Substitutions in a minibinder directed at an Immunity protein 35 domain-containing protein

The target was an Immunity protein 35 domain-containing protein, or possibly a single domain of it.

Target sequence: MSYHLAVWEGPRPVDDNAAQAAFARLRTEYLGGRRRIRASPLIEQYISQLLARWPDLGSDAEDDEDDIPWSDGPLIDNASGPLFYFGVVYSKYEEATEFAVDHARALGLVCFDPQTGRLAP

Starting minibinder sequence: SMTEKELRKELRKELIKLKKEVLDSSIPTFQSVRKMQELVADGDFEKMREVLEEFIEEHGGDSEEISEILKKIYNLLFNN

Predicted structure:
Amino acid sequence: MSYHLAVWEGPRPVDDNAAQAAFARLRTEYLGGRRRIRASPLIEQYISQLLARWPDLGSDAEDDEDDIPWSDGPLIDNASGPLFYFGVVYSKYEEATEFAVDHARALGLVCFDPQTGRLAP
Amino acid sequence: SMTEKELRKELRKELIKLKKEVLDSSIPTFQSVRKMQELVADGDFEKMREVLEEFIEEHGGDSEEISEILKKIYNLLFNN
Repeated sequence: MSYHLAVWEGPRPVDDNAAQAAFARLRTEYLGGRRRIRASPLIEQYISQLLARWPDLGSDAEDDEDDIPWSDGPLIDNASGPLFYFGVVYSKYEEATEFAVDHARALGLVCFDPQTGRLAP
Repeated sequence: SMTEKELRKELRKELIKLKKEVLDSSIPTFQSVRKMQELVADGDFEKMREVLEEFIEEHGGDSEEISEILKKIYNLLFNN
């Protein structure tokens, strides 16, 4: 079982319900499988920050790293245009989600938790 | 035989290749590969075998590249 976060570039939703609606629309538009678009530069920068903390799946550094939190990867393949939707293994989710939320906020990205339906600060 | 840790690492490598081959496929196809990655990350190899057999039935003939990747994944899961 994986813990998921949605991170996107765009106007900040006014509340949790607006965030849920925005996520549903963005997921359909950008991760629908028919038209994947290169991740935006800001999303690419965000992914680079995550990979600076933990190596990507399939990298040479992965072979000896037991605490990589990504449940699926490479991370860039989980992004399309302004939307990045990714999973973290449950045994490691607390540190990884805290790091991910903090760095999204620092870059002015929207971060939404679809498990709780909550817009992250 | 392989340890569970070694098996996870080998399956990750092949599933990344498979994901690249299905990047532009239908939503259900791409999401099935992401699900397989999650099952391997969790060590749920029983469910992984079930999902893999269904995926092979639906997509095993889609291309030579996909067929070769699926054959390797099958051997890792069923010959260990």

All structures, and all verdicts on whether a substitution helped, harmed or spared binding, came from computation and not from measurement.

1. The paired substitutions R12P and Q37I were predicted to be neutral. Proline in the binder's first helix kept the contact that arginine had made with target L57. In the second helix, Q37 had rested on target D72 and hydrogen-bonded to the G73 backbone, whereas isoleucine only grazed this loop. The binder shifted, and a new salt bridge from its K13 to target D60 may have offset the losses. The starting design remained the running best.

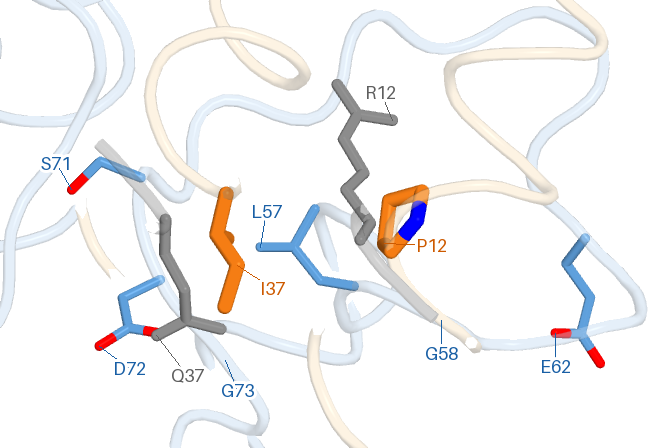
R12P and Q37I near target L57, D72 and G73, with old side chains in gray, new ones in orange and target residues in blue. The close-ups each come from a single predicted structure, whose polar contacts are dashed; a bond that most other predictions lack is treated as absent in the text.

2. With Q31F and E38I, both in the second helix, the modelled interface deteriorated. Phenylalanine reached target R27 and Y85, where glutamine had made little contact. Isoleucine stayed against target S2 but lacked the glutamate's hydrogen bond to H4. Losing that bond may have outweighed the added aromatic contact, although the two effects were not separated. Neither substitution was kept.

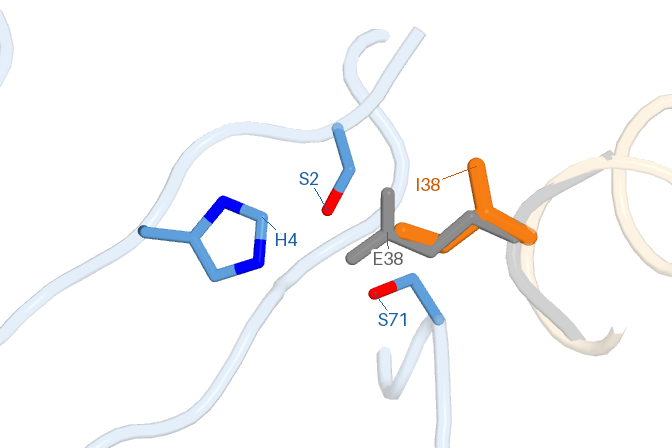
E38I beside target S2, H4 and S71.

3. I16Y made the design far less likely to bind, by the model, and was rejected. From the first helix, isoleucine had nestled against target L57 and P74, a small hydrophobic patch. The tyrosine variant could not be placed reliably on the target, which suggested that the site had too little room for an aromatic ring.

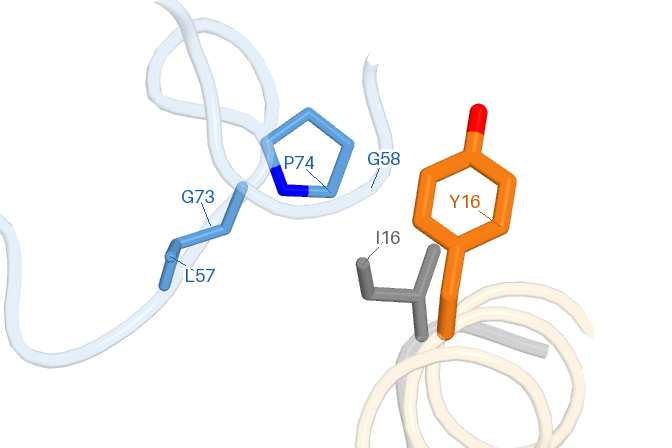
I16Y with target L57, G58, G73 and P74.

4. L23H left predicted binding essentially unchanged. Leucine, in the loop after the first helix, had lain against target D77; with histidine, the backbone at this position hydrogen-bonded to target R36 instead. Binder K19 also lost its salt bridge to target D72. Leucine thus appeared replaceable, but the exchange brought no advantage and was not adopted.

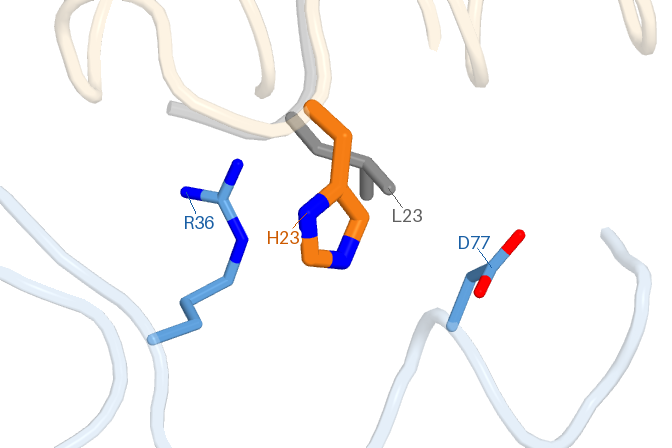
L23H near target R36 and D77.

5. Together, L23A and F30L were predicted to diminish binding. Alanine gave up the leucine's contact with target D77 and merely brushed R36, while position 30, in the second helix, touched the target only lightly with either side chain. The K19 salt bridge to target D72 disappeared again. Shrinking both residues may have left this edge of the interface underfilled, and the pair was discarded.

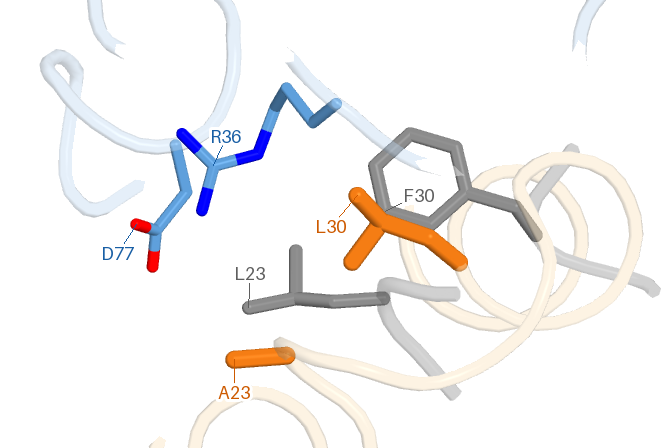
L23A and F30L facing target R36 and D77.

6. K20T combined with R34M was predicted to be strongly deleterious, and the starting design was retained. Binder K20, in the first helix, had formed a salt bridge with target D77. Binder R34, in the second, had formed one with target D72 and hydrogen-bonded to the Y85 backbone. No dependable complex emerged, plausibly because both positive charges had been withdrawn from an acidic surface at once.

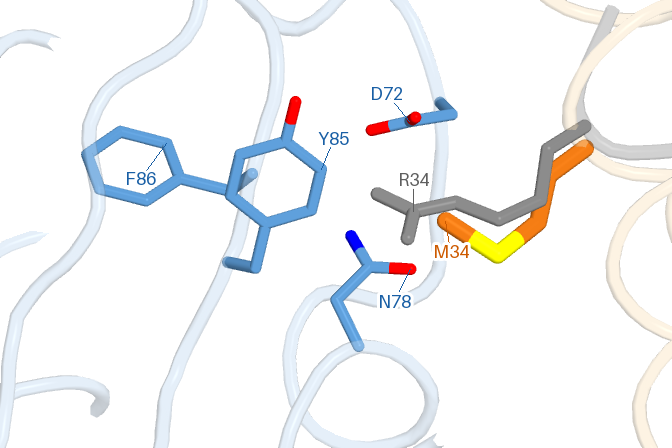
R34M with target D72, N78, Y85 and F86.

7. The modelled interface held steady under R12N and K20H. Asparagine retained only a trace of the arginine's contact with target L57, and histidine replaced the salt bridge to target D77 with a hydrogen bond. A polar partner for D77 therefore seemed sufficient, and R12 again looked dispensable. The running best did not change.

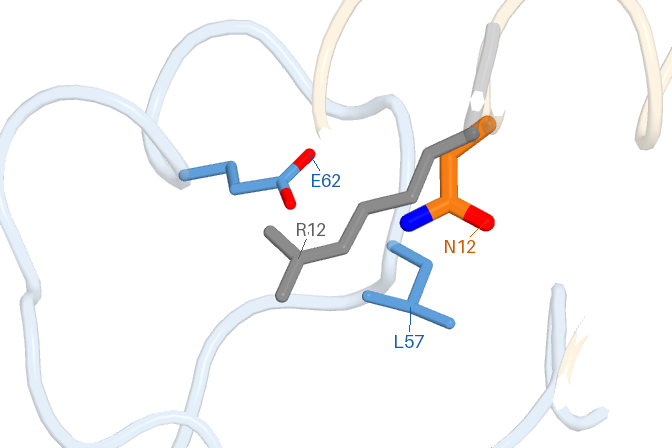
R12N near target L57 and E62.

8. I16A and E38D sharply reduced the modelled likelihood of binding and were dropped. The variant had no trustworthy position on the target. Alanine was probably too small to cover target L57 and P74 as isoleucine had, and aspartate may have been too short to reach target H4. Either shortening, or both, could have been responsible.

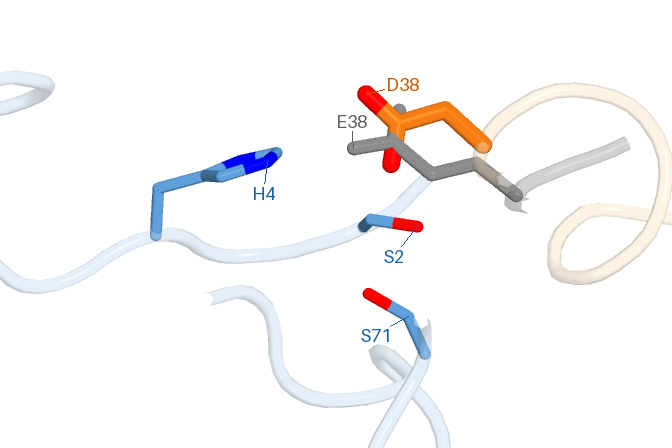
E38D beside target S2, H4 and S71.

9. I27E was predicted to boost binding. Isoleucine, near the start of the second helix, had leaned on target G32 and G33. Glutamate kept the G32 contact and added a salt bridge to target R27. This part of the target was rich in arginine, so an acidic side chain probably suited it better than a hydrophobic one. The variant became the running best.

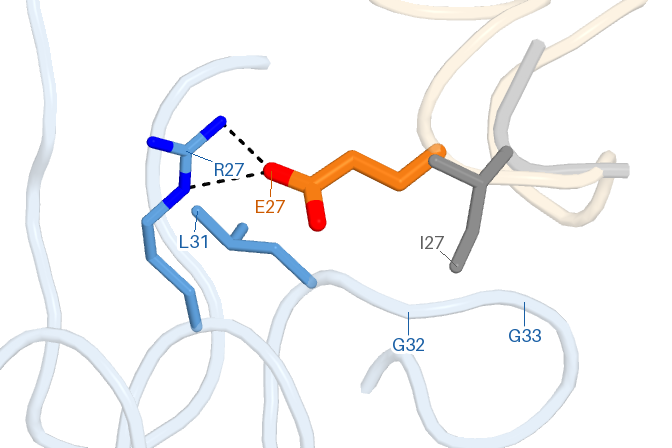
I27E with target R27, L31, G32 and G33.

10. Adding T29V and Q31M to the second helix had no clear effect on predicted binding. Position 29 made no lasting contact with the target as either residue. Methionine settled against target Y85, where glutamine had only skimmed target R27, but binder K19 lost its salt bridge to target D72. The changes may have cancelled, and neither was carried forward.

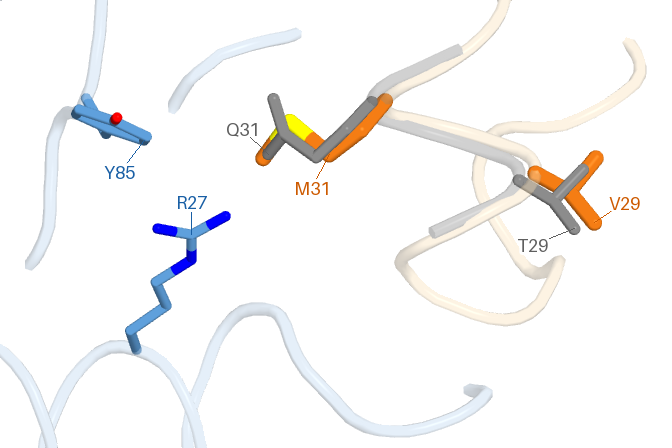
Q31M and T29V, with target R27 and Y85.

11. R34L left the design less likely to bind, by the model. Leucine still touched target D72 but could reproduce neither the arginine's salt bridge to it nor its hydrogen bond to the Y85 backbone. One helical turn away, binder E38 also lost its hydrogen bond to target H4. This single substitution pointed to a need for a long, charged hydrogen-bond donor, and arginine was kept.

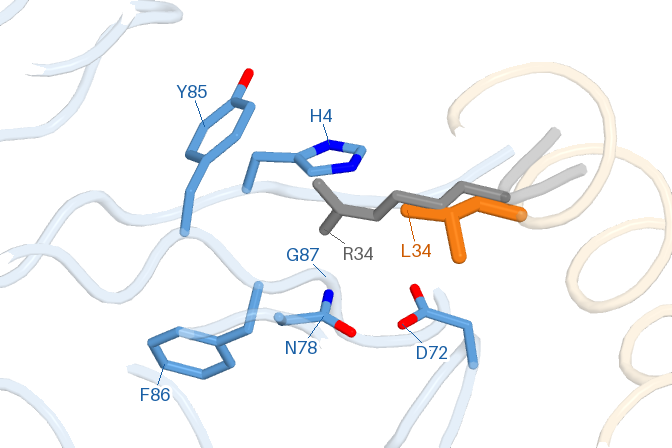
R34L among target H4, D72, N78 and Y85.

12. The conservative substitution I16L was predicted to be deleterious and was set aside. Leucine maintained the contact with target L57 but lost that with P74. Since the two side chains were equal in size and similarly hydrophobic, the branching of isoleucine probably mattered. A close fit at this position would also account for the results with tyrosine and alanine.

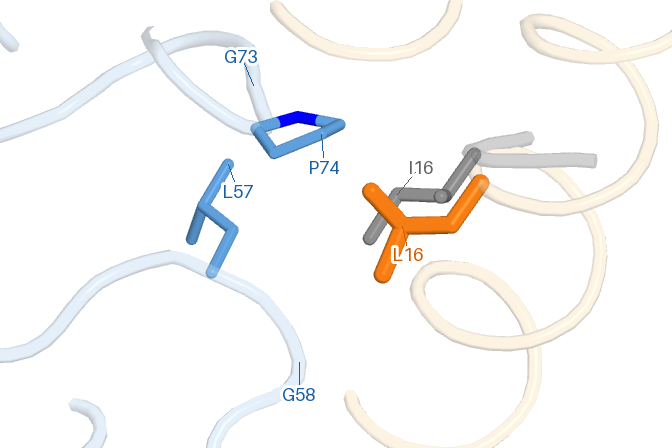
I16L with target L57, G58, G73 and P74.

13. When S26P and E65K were introduced, the modelled interface improved, and both entered the running best. Neither binder position, 26 in the loop before the second helix or 65 in the fourth helix, had a persistent target contact before or after. Nearby, binder L23 gained side-chain contact and a backbone hydrogen bond with target R36, while K19 lost its bridge to target D72. Proline may have stiffened the loop, or lysine may have made the overall charge more favorable, but the contacts did not establish the cause.

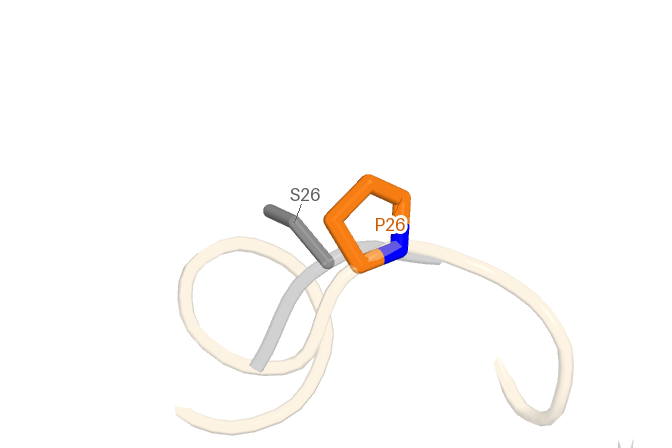
S26P, with no target residue close enough to be drawn.

14. Q31M, this time paired with L52Y, was predicted to be neutral. Methionine again lay against target Y85, which glutamine had scarcely reached, and position 52 in the third helix stayed out of the interface. Extra hydrophobic contact from position 31 apparently offered little, and the running best stood.

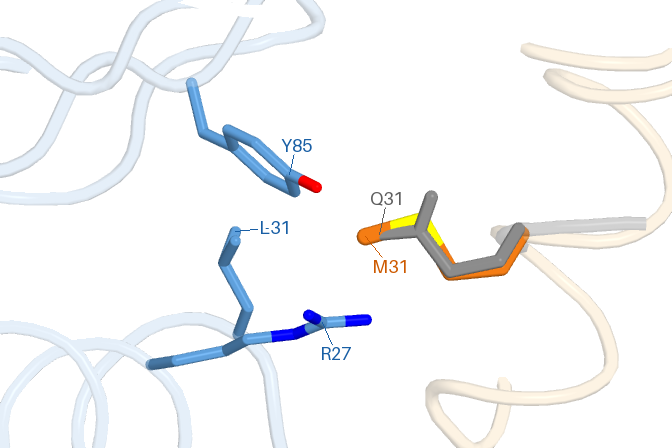
Q31M near target R27, L31 and Y85.

15. The charge reversal E38R was predicted to weaken binding. Glutamate had hydrogen-bonded to target H4 despite sitting close to the like charge of target D72. Arginine removed that repulsion and touched both S2 and H4, but did not form the hydrogen bond. As the isoleucine variant had hinted, the bond seemed worth more than relief of the repulsion, so glutamate stayed.

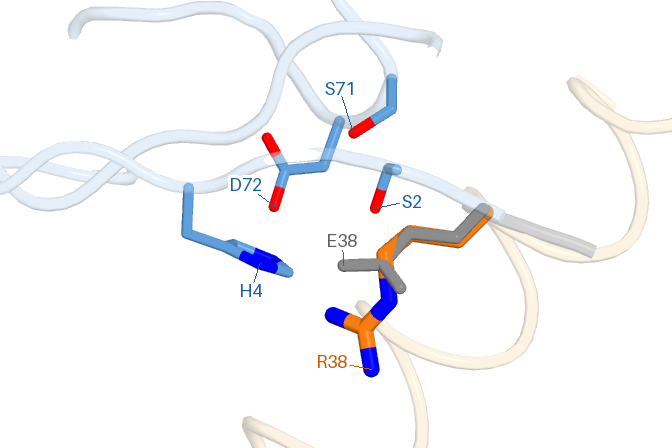
E38R with target S2, H4, S71 and D72.

16. E57K, in the third helix, neither raised nor lowered predicted binding appreciably and was not retained. Neither side chain engaged the target consistently, although a salt bridge appeared between binder R12 and target E62. Making the binder more positive away from the interface was apparently not enough in itself.

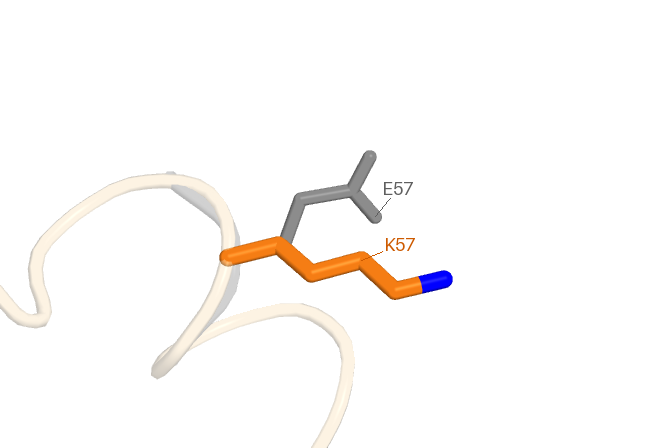
E57K, with no target residue within drawing distance.

17. With E27Q, the modelled interface deteriorated. Glutamine hydrogen-bonded to the backbone of target L31 and lay along G32 and G33, but the salt bridge to target R27 was gone, as was the hydrogen bond from binder D24 to the target R36 backbone. Because glutamine resembled glutamate in shape, the result supported negative charge as the source of the gain in step 9. Glutamate was retained.

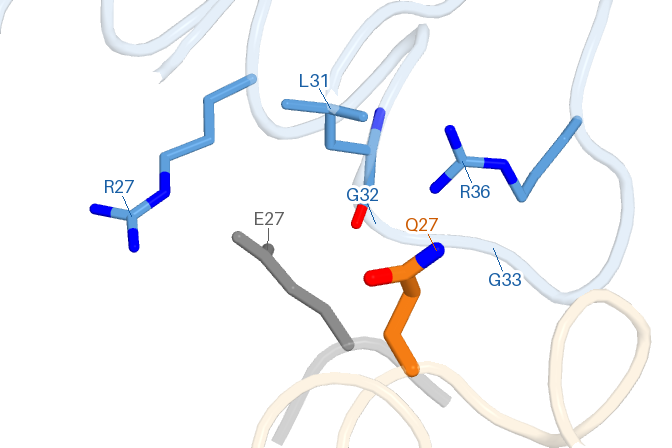
E27Q with target R27, L31, G32, G33 and R36.

The best design overall was that of step 13, carrying S26P, I27E and E65K. It had a confidently modelled interface and was predicted to be far more likely to bind than the starting design.

Final sequence: SMTEKELRKELRKELIKLKKEVLDSPEPTFQSVRKMQELVADGDFEKMREVLEEFIEEHGGDSEKISEILKKIYNLLFNN

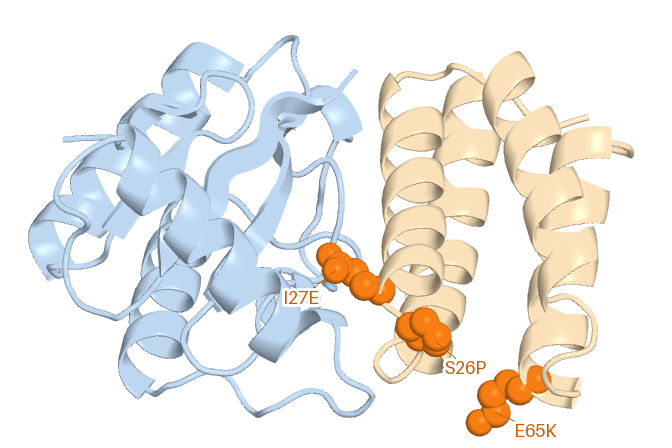
The final complex, with the target in pale blue, the binder in pale orange and the side chains that differ from the start as orange spheres.

For this target, the predictions favored four binder residues, each supported by a single substitution. These were isoleucine at 16, fitted to the hydrophobic patch around target P74; glutamate at 27, paired with target R27; arginine at 34, linking target D72 and the Y85 backbone; and glutamate at 38, hydrogen-bonded to target H4. They also favored a polar partner for target D77 at position 20 and, only as a pair, P26 and K65. Binder K19 and D42 contacted the target but were never varied, while positions 12, 23, 31 and 37 tolerated some replacements.

The predictions argued against altering the size or branching at 16, removing the charge at 27 or 34, giving up the hydrogen bond from 38, and shrinking 23 and 30 together. On the whole they favored charges matched to each local patch of the target over added hydrophobic bulk at the rim of the interface.